Side chains at the interface of a minibinder and Mistic

The starting design was a 64-residue minibinder with two helices, lying against the helical face of the membrane-integrating protein Mistic from Leptolyngbyaceae. The target sequence may be one domain of that protein.

Target: MGRRKKTSPTLLKAQKRLAGLRSIGIKLDLGNGITTASFEKEVTDLSQAILKYNELLGAVDDAANSIEQAEQNLSISSENVLMSVKIKYGKDSSQYEVVGGTRLRDRRRRRPSSTETRPAASATLESAIA

Starting binder: SNALLAGGLSFAAIVMILLQQFEKKIKKLLKEAKKKGLSAKKVRRKGQPLENEFLRKVQAAENQ

Here is the predicted structure of the unmutated complex.
Amino acid sequence: MGRRKKTSPTLLKAQKRLAGLRSIGIKLDLGNGITTASFEKEVTDLSQAILKYNELLGAVDDAANSIEQAEQNLSISSENVLMSVKIKYGKDSSQYEVVGGTRLRDRRRRRPSSTETRPAASATLESAIA
Amino acid sequence: SNALLAGGLSFAAIVMILLQQFEKKIKKLLKEAKKKGLSAKKVRRKGQPLENEFLRKVQAAENQ
Repeated sequence: MGRRKKTSPTLLKAQKRLAGLRSIGIKLDLGNGITTASFEKEVTDLSQAILKYNELLGAVDDAANSIEQAEQNLSISSENVLMSVKIKYGKDSSQYEVVGGTRLRDRRRRRPSSTETRPAASATLESAIA
Repeated sequence: SNALLAGGLSFAAIVMILLQQFEKKIKKLLKEAKKKGLSAKKVRRKGQPLENEFLRKVQAAENQ
């Protein structure tokens, strides 16, 4: 998806035809409004469009990568905040729980509801088909 | 300067028009991402349909 360059068989074919047209004559008028100059402009316009298209894809990728980096940095900082609260107030503190920590006393003393005791990884066995 | 009218447009002219539309939509997405604080996944996910729409329209124009 994040391709930097788009190939265009149409552009390649047109570039070859333009070279051939130029070898016949640099100022040909083929009728119907087609000249060497007008065809060359169409080839150039398509080439520039492909370059701009790749630029726009790059801009999306650059923005997404910058956001991802910021998300990763914030995730690290958020964990550091949680750990700092744990150290300052203790792992059984209400302050630790308020910032999203799970107090050790609550985990060990509470009866598990149902979300554990299953090996979640075993559910990923493929039902392979021949 | 080209007056791009509905009839008689070359393939290159059609692609340039489609590209301008694509550029506007991409710029709008990037502004939305800043304004609403979209996640990286959301930006990529919203960008994919815009790219797909552009490529589909270019293919349709090429097949004419």

All structures here were predicted, and every gain or loss in binding reflects a model's score for the interface, with nothing measured.

Along the binder's first helix, Phe11, Val15, Leu19, Phe22 and Ile26 covered a largely nonpolar target strip running from Leu46 through Ala49, Tyr53 and Leu56 to Val60. Binder Glu23 formed a salt bridge with target Lys52. On the second helix, Ala40 and Arg44 sat near target Ala64 and Glu68, while Glu51, Phe54 and Leu55 gathered around target Tyr53. Each round applied several substitutions to the template, the best binder so far, and was judged against it.

Round 1 made L38E, E51Y and E62L, and the result was far inferior by the score. No reliable binding position was predicted. Binder Glu51 and Glu62 had made hydrogen bonds to target Tyr53 and Thr10, while Leu38 only grazed the target. Leucine cannot make such a bond and tyrosine is much bulkier than glutamate, so either change may have hurt.

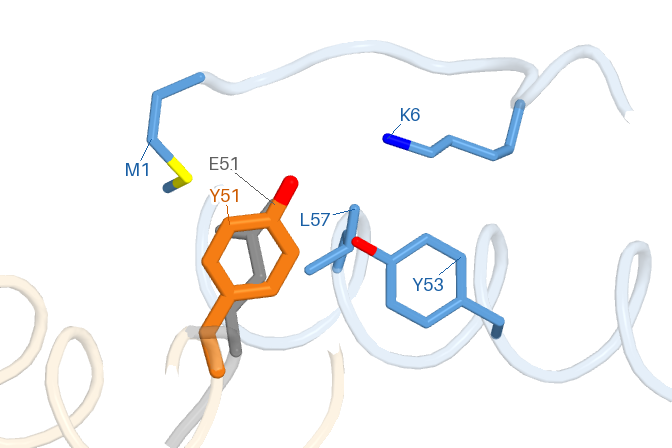
E51Y overlaid on the earlier pose near target Lys6, Tyr53 and Leu57, with the old side chain gray, the new one orange and target residues blue. Only one of the repeated predictions is pictured each time, with dashes for its possible hydrogen bonds; only those that persist from model to model count as bonds in the text.

Round 2, with E23H, L30G, L38V and E51D, was also far inferior, and the model could not place it with confidence. Histidine at 23 removed the negative partner of target Lys52, and aspartate at 51 shortened the reach toward target Tyr53. Glycine at 30 may also have weakened the first helix.

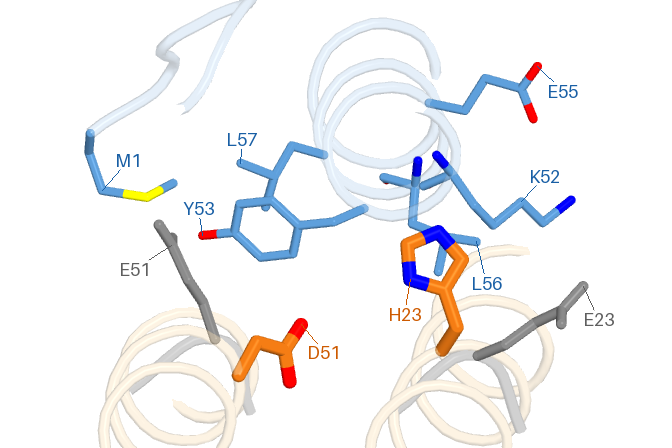
E51D and E23H overlaid on the earlier pose, with target Lys52, Tyr53, Leu56 and Leu57.

Round 3 combined L19A, Q20D and L55W and was superior by the score. Binder Ala19 kept only target Ala49 among the leucine's neighbors. Gln20 had lacked a steady partner, but Asp20 formed a salt bridge with target Lys52. Trp55 still lay against target Tyr53, added a hydrogen bond to it and reached target Lys6. The new contacts plausibly outweighed the lost packing, and all three substitutions entered the template.

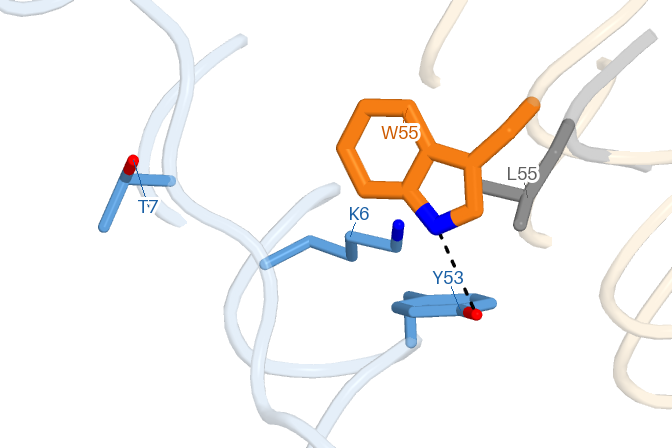
L55W beside target Lys6, Thr7 and Tyr53.

Round 4 tried V15A, A19E and F22W, which proved far inferior and left the binding position uncertain. All three altered the binder's nonpolar face. Alanine offered less to cover target Leu46, glutamate put a charge opposite target Ala49, and tryptophan needed more room than phenylalanine beside target Tyr53 and Leu56.

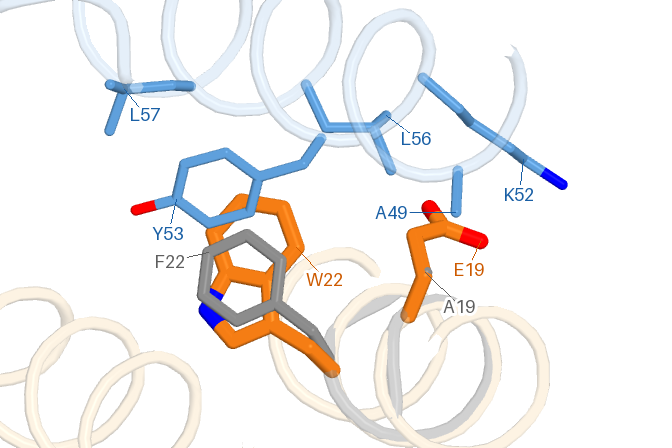
A19E and F22W with target Ala49, Lys52, Tyr53, Leu56 and Leu57.

In round 5, K46R, P49A, L50H and W55N gave a design superior by the score. Binder positions 46, 49 and 50 had no steady target contact before or after. Asn55 exchanged the tryptophan's packing for hydrogen bonds to both target Lys6 and Tyr53. Elsewhere, binder Leu30, Val43 and Phe54 gained contact with target Ala59, Ala64 and Lys6, respectively. Removing a proline may have steadied the second helix, so Asn55 cannot take sole credit. All four were carried forward.

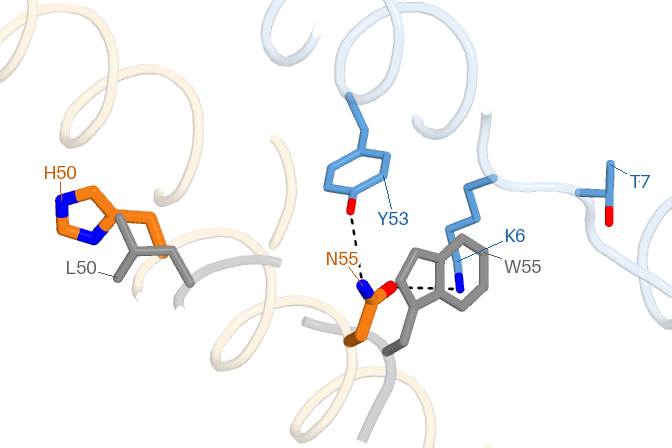
W55N and L50H with target Lys6, Thr7 and Tyr53.

Round 6 introduced G37M, A40N and Q48E, and the score rated it far inferior. It had no dependable predicted arrangement. Of these binder positions, only Ala40 had been closely engaged, nestling against target Ala64, Ile67 and Glu68 while its backbone hydrogen-bonded to target Glu71. Asparagine may have been too large there, though losing the loop glycine could also have mattered.

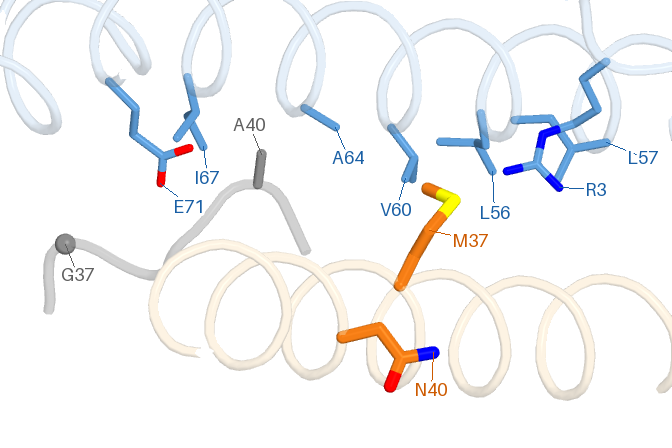
A40N and G37M overlaid on the earlier pose, with target Val60, Ala64, Ile67 and Glu71.

Round 7 placed tyrosines through E23Y, A40Y and F54Y and was far inferior. The model found no convincing fit. The substitutions removed a charge facing target Lys52, put a large ring in the close quarters by target Ala64, and added a hydroxyl to the ring against target Tyr53.

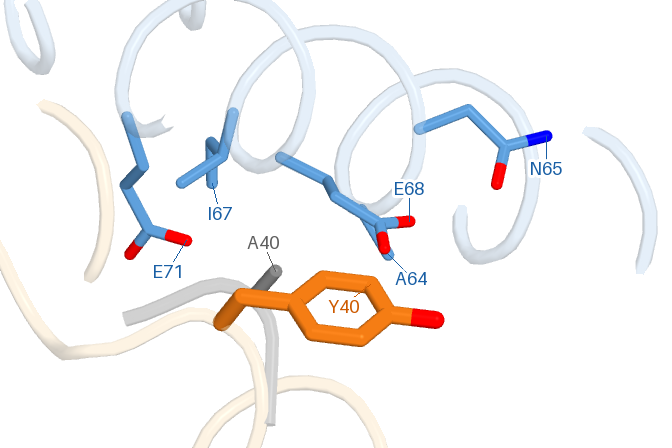
A40Y overlaid on the earlier pose, with target Ala64, Ile67, Glu68 and Glu71.

For round 8, L5E, F22R, A40G and F54V produced a far inferior design, again without a trustworthy placement. Binder Leu5 had touched target Ile34, and Phe22 had rested on target Tyr53, Leu56 and Leu57. Charges suit such nonpolar neighbors poorly, and the smaller residues at 40 and 54 offered less surface for packing.

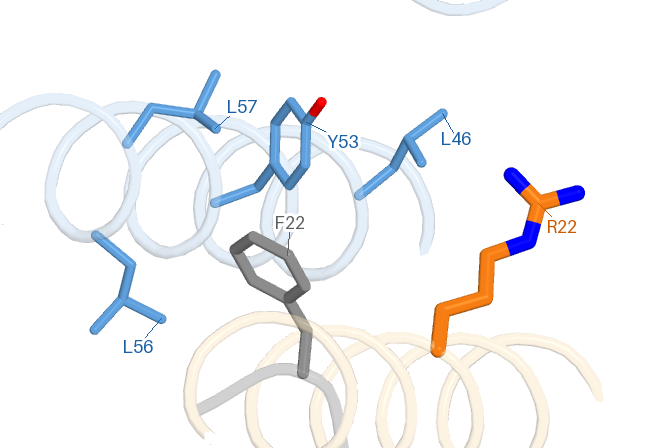
F22R overlaid on the earlier pose, with target Leu46, Tyr53, Leu56 and Leu57.

Round 9 brought I26K, A33S and F54D, a set far inferior by the score. Its position on the target was unresolved. Binder Ile26 had covered target Leu56 and Val60, and Phe54 had leaned on target Lys6 and Tyr53. Burying a charge at either site would cost favorable contact with water, a likelier cause than the change at Ala33, which had no steady partner.

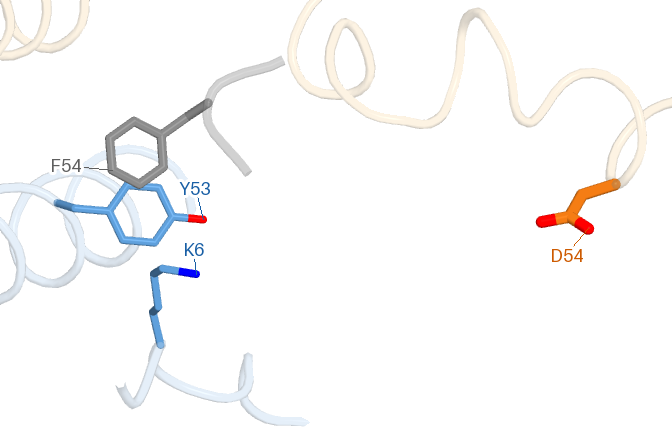
F54D overlaid on the earlier pose, with target Lys6 and Tyr53.

Round 10 made E23Q, K34R and L38K and came out far inferior. Binder Gln23 still lay against target Lys52 and Leu56 but lost the salt bridge, while positions 34 and 38 gained nothing. Binder Ala40 also lost its backbone bond to target Glu71, and Ala12 and Val43 lost packing. Since glutamine keeps glutamate's shape, the charge probably mattered, although it was not tested alone.

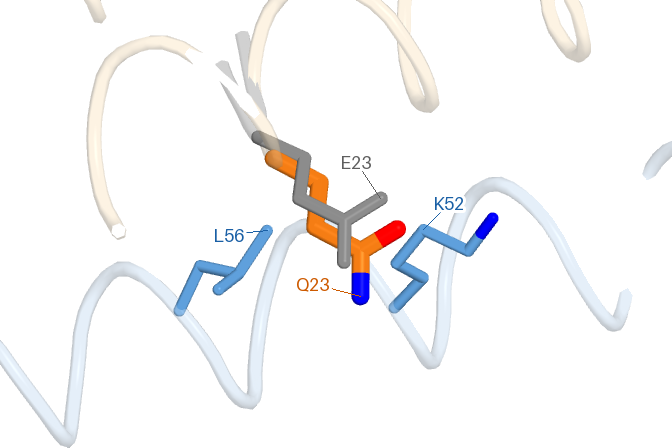
E23Q beside target Lys52 and Leu56.

The substitutions of round 11, E51Q, V58L and E62D, were inferior by the score. In this template, binder Glu51 formed a salt bridge with target Arg3. Gln51 gave that up for a hydrogen bond to target Tyr53, while binder Asn55 lost its own bond to that tyrosine. Asp62, one carbon shorter than glutamate, no longer reached target Thr10, and Leu58 added no firm contact.

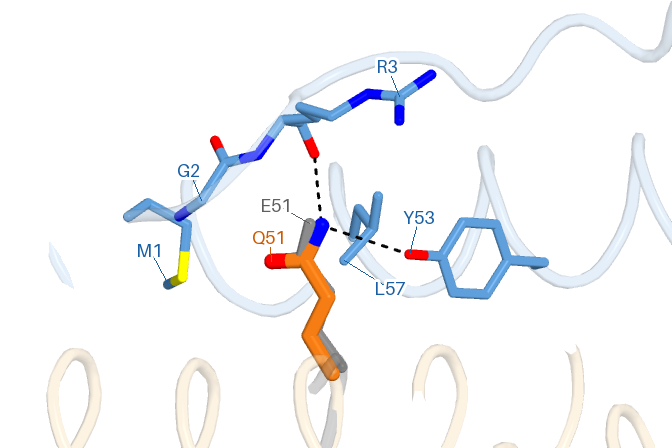
E51Q with target Arg3, Tyr53 and Leu57.

Round 12 joined E51Q with Q48Y and F54M, and this design was far inferior. Binder Gln51 again lacked the bridge to target Arg3, and Tyr48 only brushed target Asp61. Met54 kept target Tyr53 but lost Lys6, suggesting that a flexible chain filled this space less well than a flat ring.

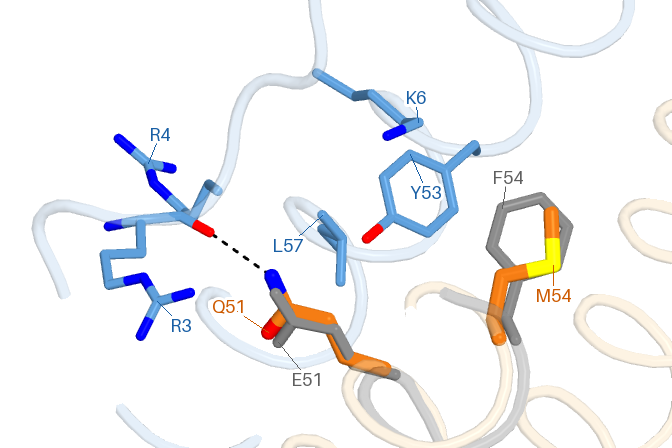
E51Q and F54M with target Arg3, Lys6, Tyr53 and Leu57.

Round 13 tested A12E, R44W, F54Y and N55S, with a far inferior score. Binder Glu12 sat close to the like charge of target Glu42. Arg44 had bonded to target Asn65 and Glu68, whereas Trp44 lay against the target's first three residues instead. Tyr54 lost target Lys6, and Ser55 made neither of the asparagine's hydrogen bonds. Repulsion and lost polar pairing probably both contributed.

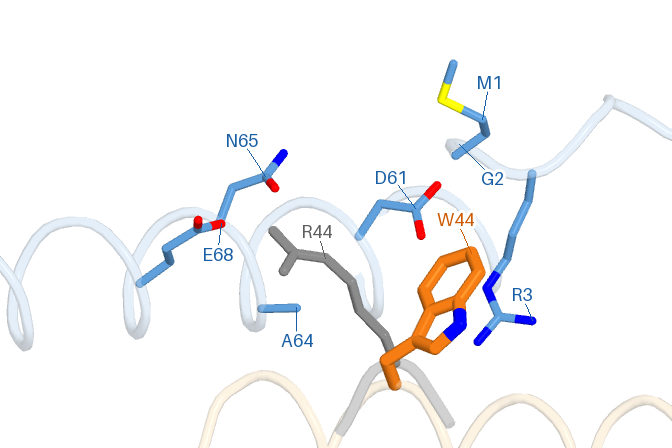
R44W with target Met1, Arg3, Ala64, Asn65 and Glu68.

With A19V, E23M, I26Y and K34W, round 14 was far inferior, and no firm binding geometry emerged. Methionine could not pair with the charge of target Lys52. Valine and tyrosine added bulk opposite target Ala49 and Val60, so greater hydrophobic surface may have come at the expense of fit.

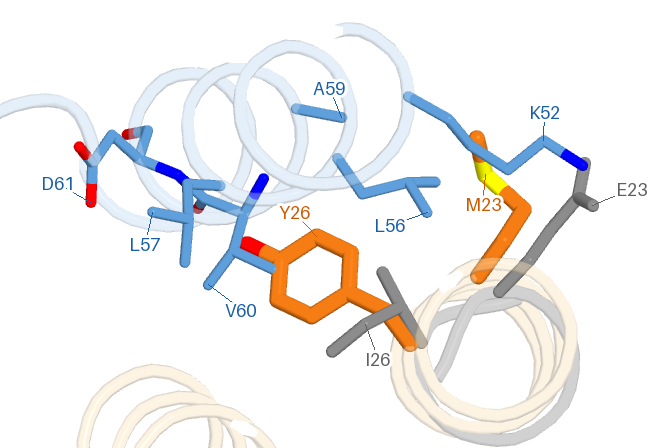
I26Y and E23M overlaid on the earlier pose, with target Lys52, Leu56 and Val60.

Round 15, comprising S10P, H50L, N55Q and A60E, was inferior by the score. Binder Pro10 gained packing on target Glu42, but the longer Gln55 bonded only to target Tyr53. Binder Phe54 also lost target Lys6, and Glu51 switched from target Arg3 to Arg4 while gaining a bond to Tyr53. Positions 50 and 60 remained unengaged, leaving the weaker hold on target Lys6 as one plausible cause.

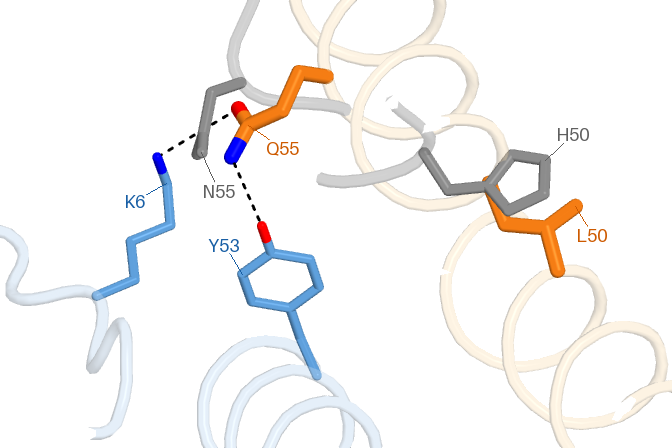
N55Q and H50L with target Lys6 and Tyr53.

In round 16, A12R, V15I, A33Y and A40N were far inferior, yielding no credible placement. Every substitution enlarged a side chain. Binder Ala12 and Val15 had both lain against target Leu46, and Ala40 against target Ala64, so crowding was possible at both ends of the interface.

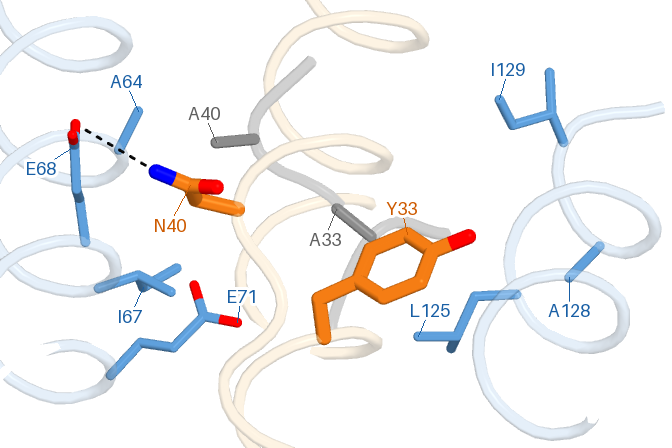
A40N and A33Y with target Ala64, Ile67, Glu71 and Ile129.

Round 17 used F22Y, E51W and F54W and was far inferior by the score. Binder Trp54 kept the same neighbors, but Tyr22 lost target Leu57 and Trp51 could not bridge to target Arg3. Binder Ala12, Leu30 and Asn55 also lost contacts, as though the larger side chains had disturbed the seating of both helices.

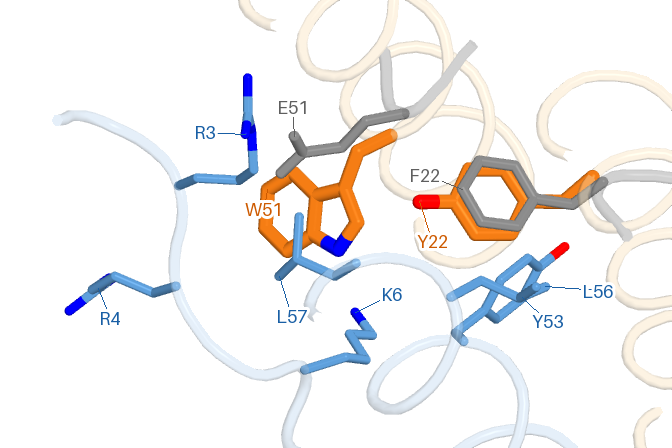
E51W and F22Y with target Arg3, Tyr53, Leu56 and Leu57.

Round 18 applied A12R, K34Y and E62S, and the design scored as far inferior. Binder Arg12 gained a salt bridge with target Asp45 but left Leu46, and Tyr34 reached target Leu125, Glu126 and Ile129. Meanwhile, Ser62 lost target Thr10, binder Asp20 lost target Lys52, and binder Ala40 lost its bond to target Glu71. The new contacts apparently did not repay the established ones they displaced.

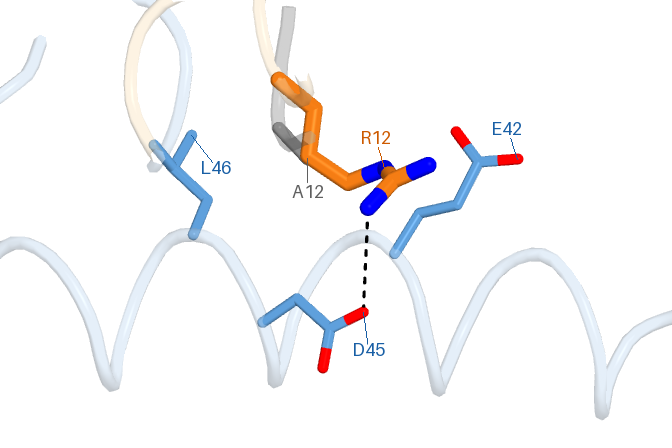
A12R with target Glu42, Asp45 and Leu46.

Round 19 made F11N, E23H, L30F and A33P, which were far inferior and could not be confidently positioned. Asparagine removed the ring covering target Thr10 and Leu46, histidine removed a negative charge beside target Lys52, and phenylalanine added bulk by target Ala59. Proline may also have disrupted the binder's first helix.

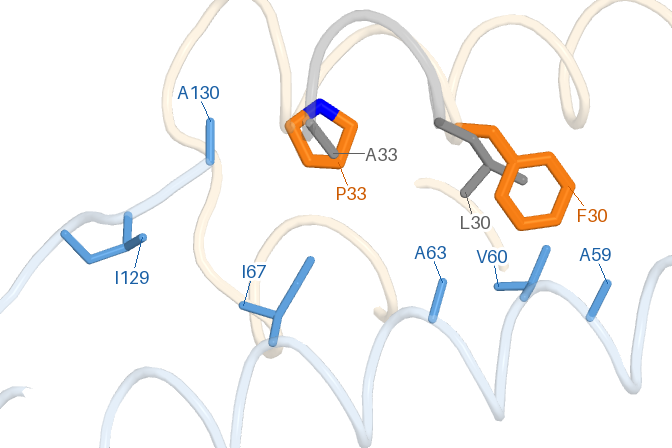
L30F and A33P with target Ala59, Val60, Ala63 and Ile67.

The best design overall came from round 5. It differed from the start by L19A, Q20D, K46R, P49A, L50H and L55N, was far superior to it by the score, and had a confidently predicted interface.

Final binder: SNALLAGGLSFAAIVMILADQFEKKIKKLLKEAKKKGLSAKKVRRRGQAHENEFNRKVQAAENQ

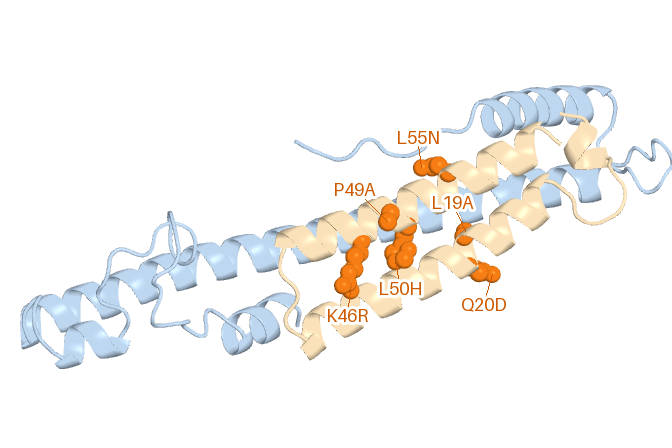
The final complex, with the target pale blue, the binder pale orange and side chains that differ from the start as orange spheres.

Because substitutions came in groups, preferences at single positions remain inferences. The predictions favored a closely fitted nonpolar face over the target strip from Leu46 to Val60, supplied by binder Phe11, Val15, Phe22, Ile26 and Leu30. They favored alanine at binder positions 12, 19 and 40, and phenylalanine at 54 against target Lys6 and Tyr53.

Around that face, they favored polar groups of matching charge and reach: binder Asp20 and Glu23 for target Lys52, Arg44 for target Asn65 and Glu68, Glu51 for target Arg3, Asn55 for target Lys6 and Tyr53, and Glu62 for target Thr10. They disfavored designs that put charges on the nonpolar strip, enlarged closely packed side chains, placed an acid beside target Glu42, or gave up established salt bridges for contacts elsewhere.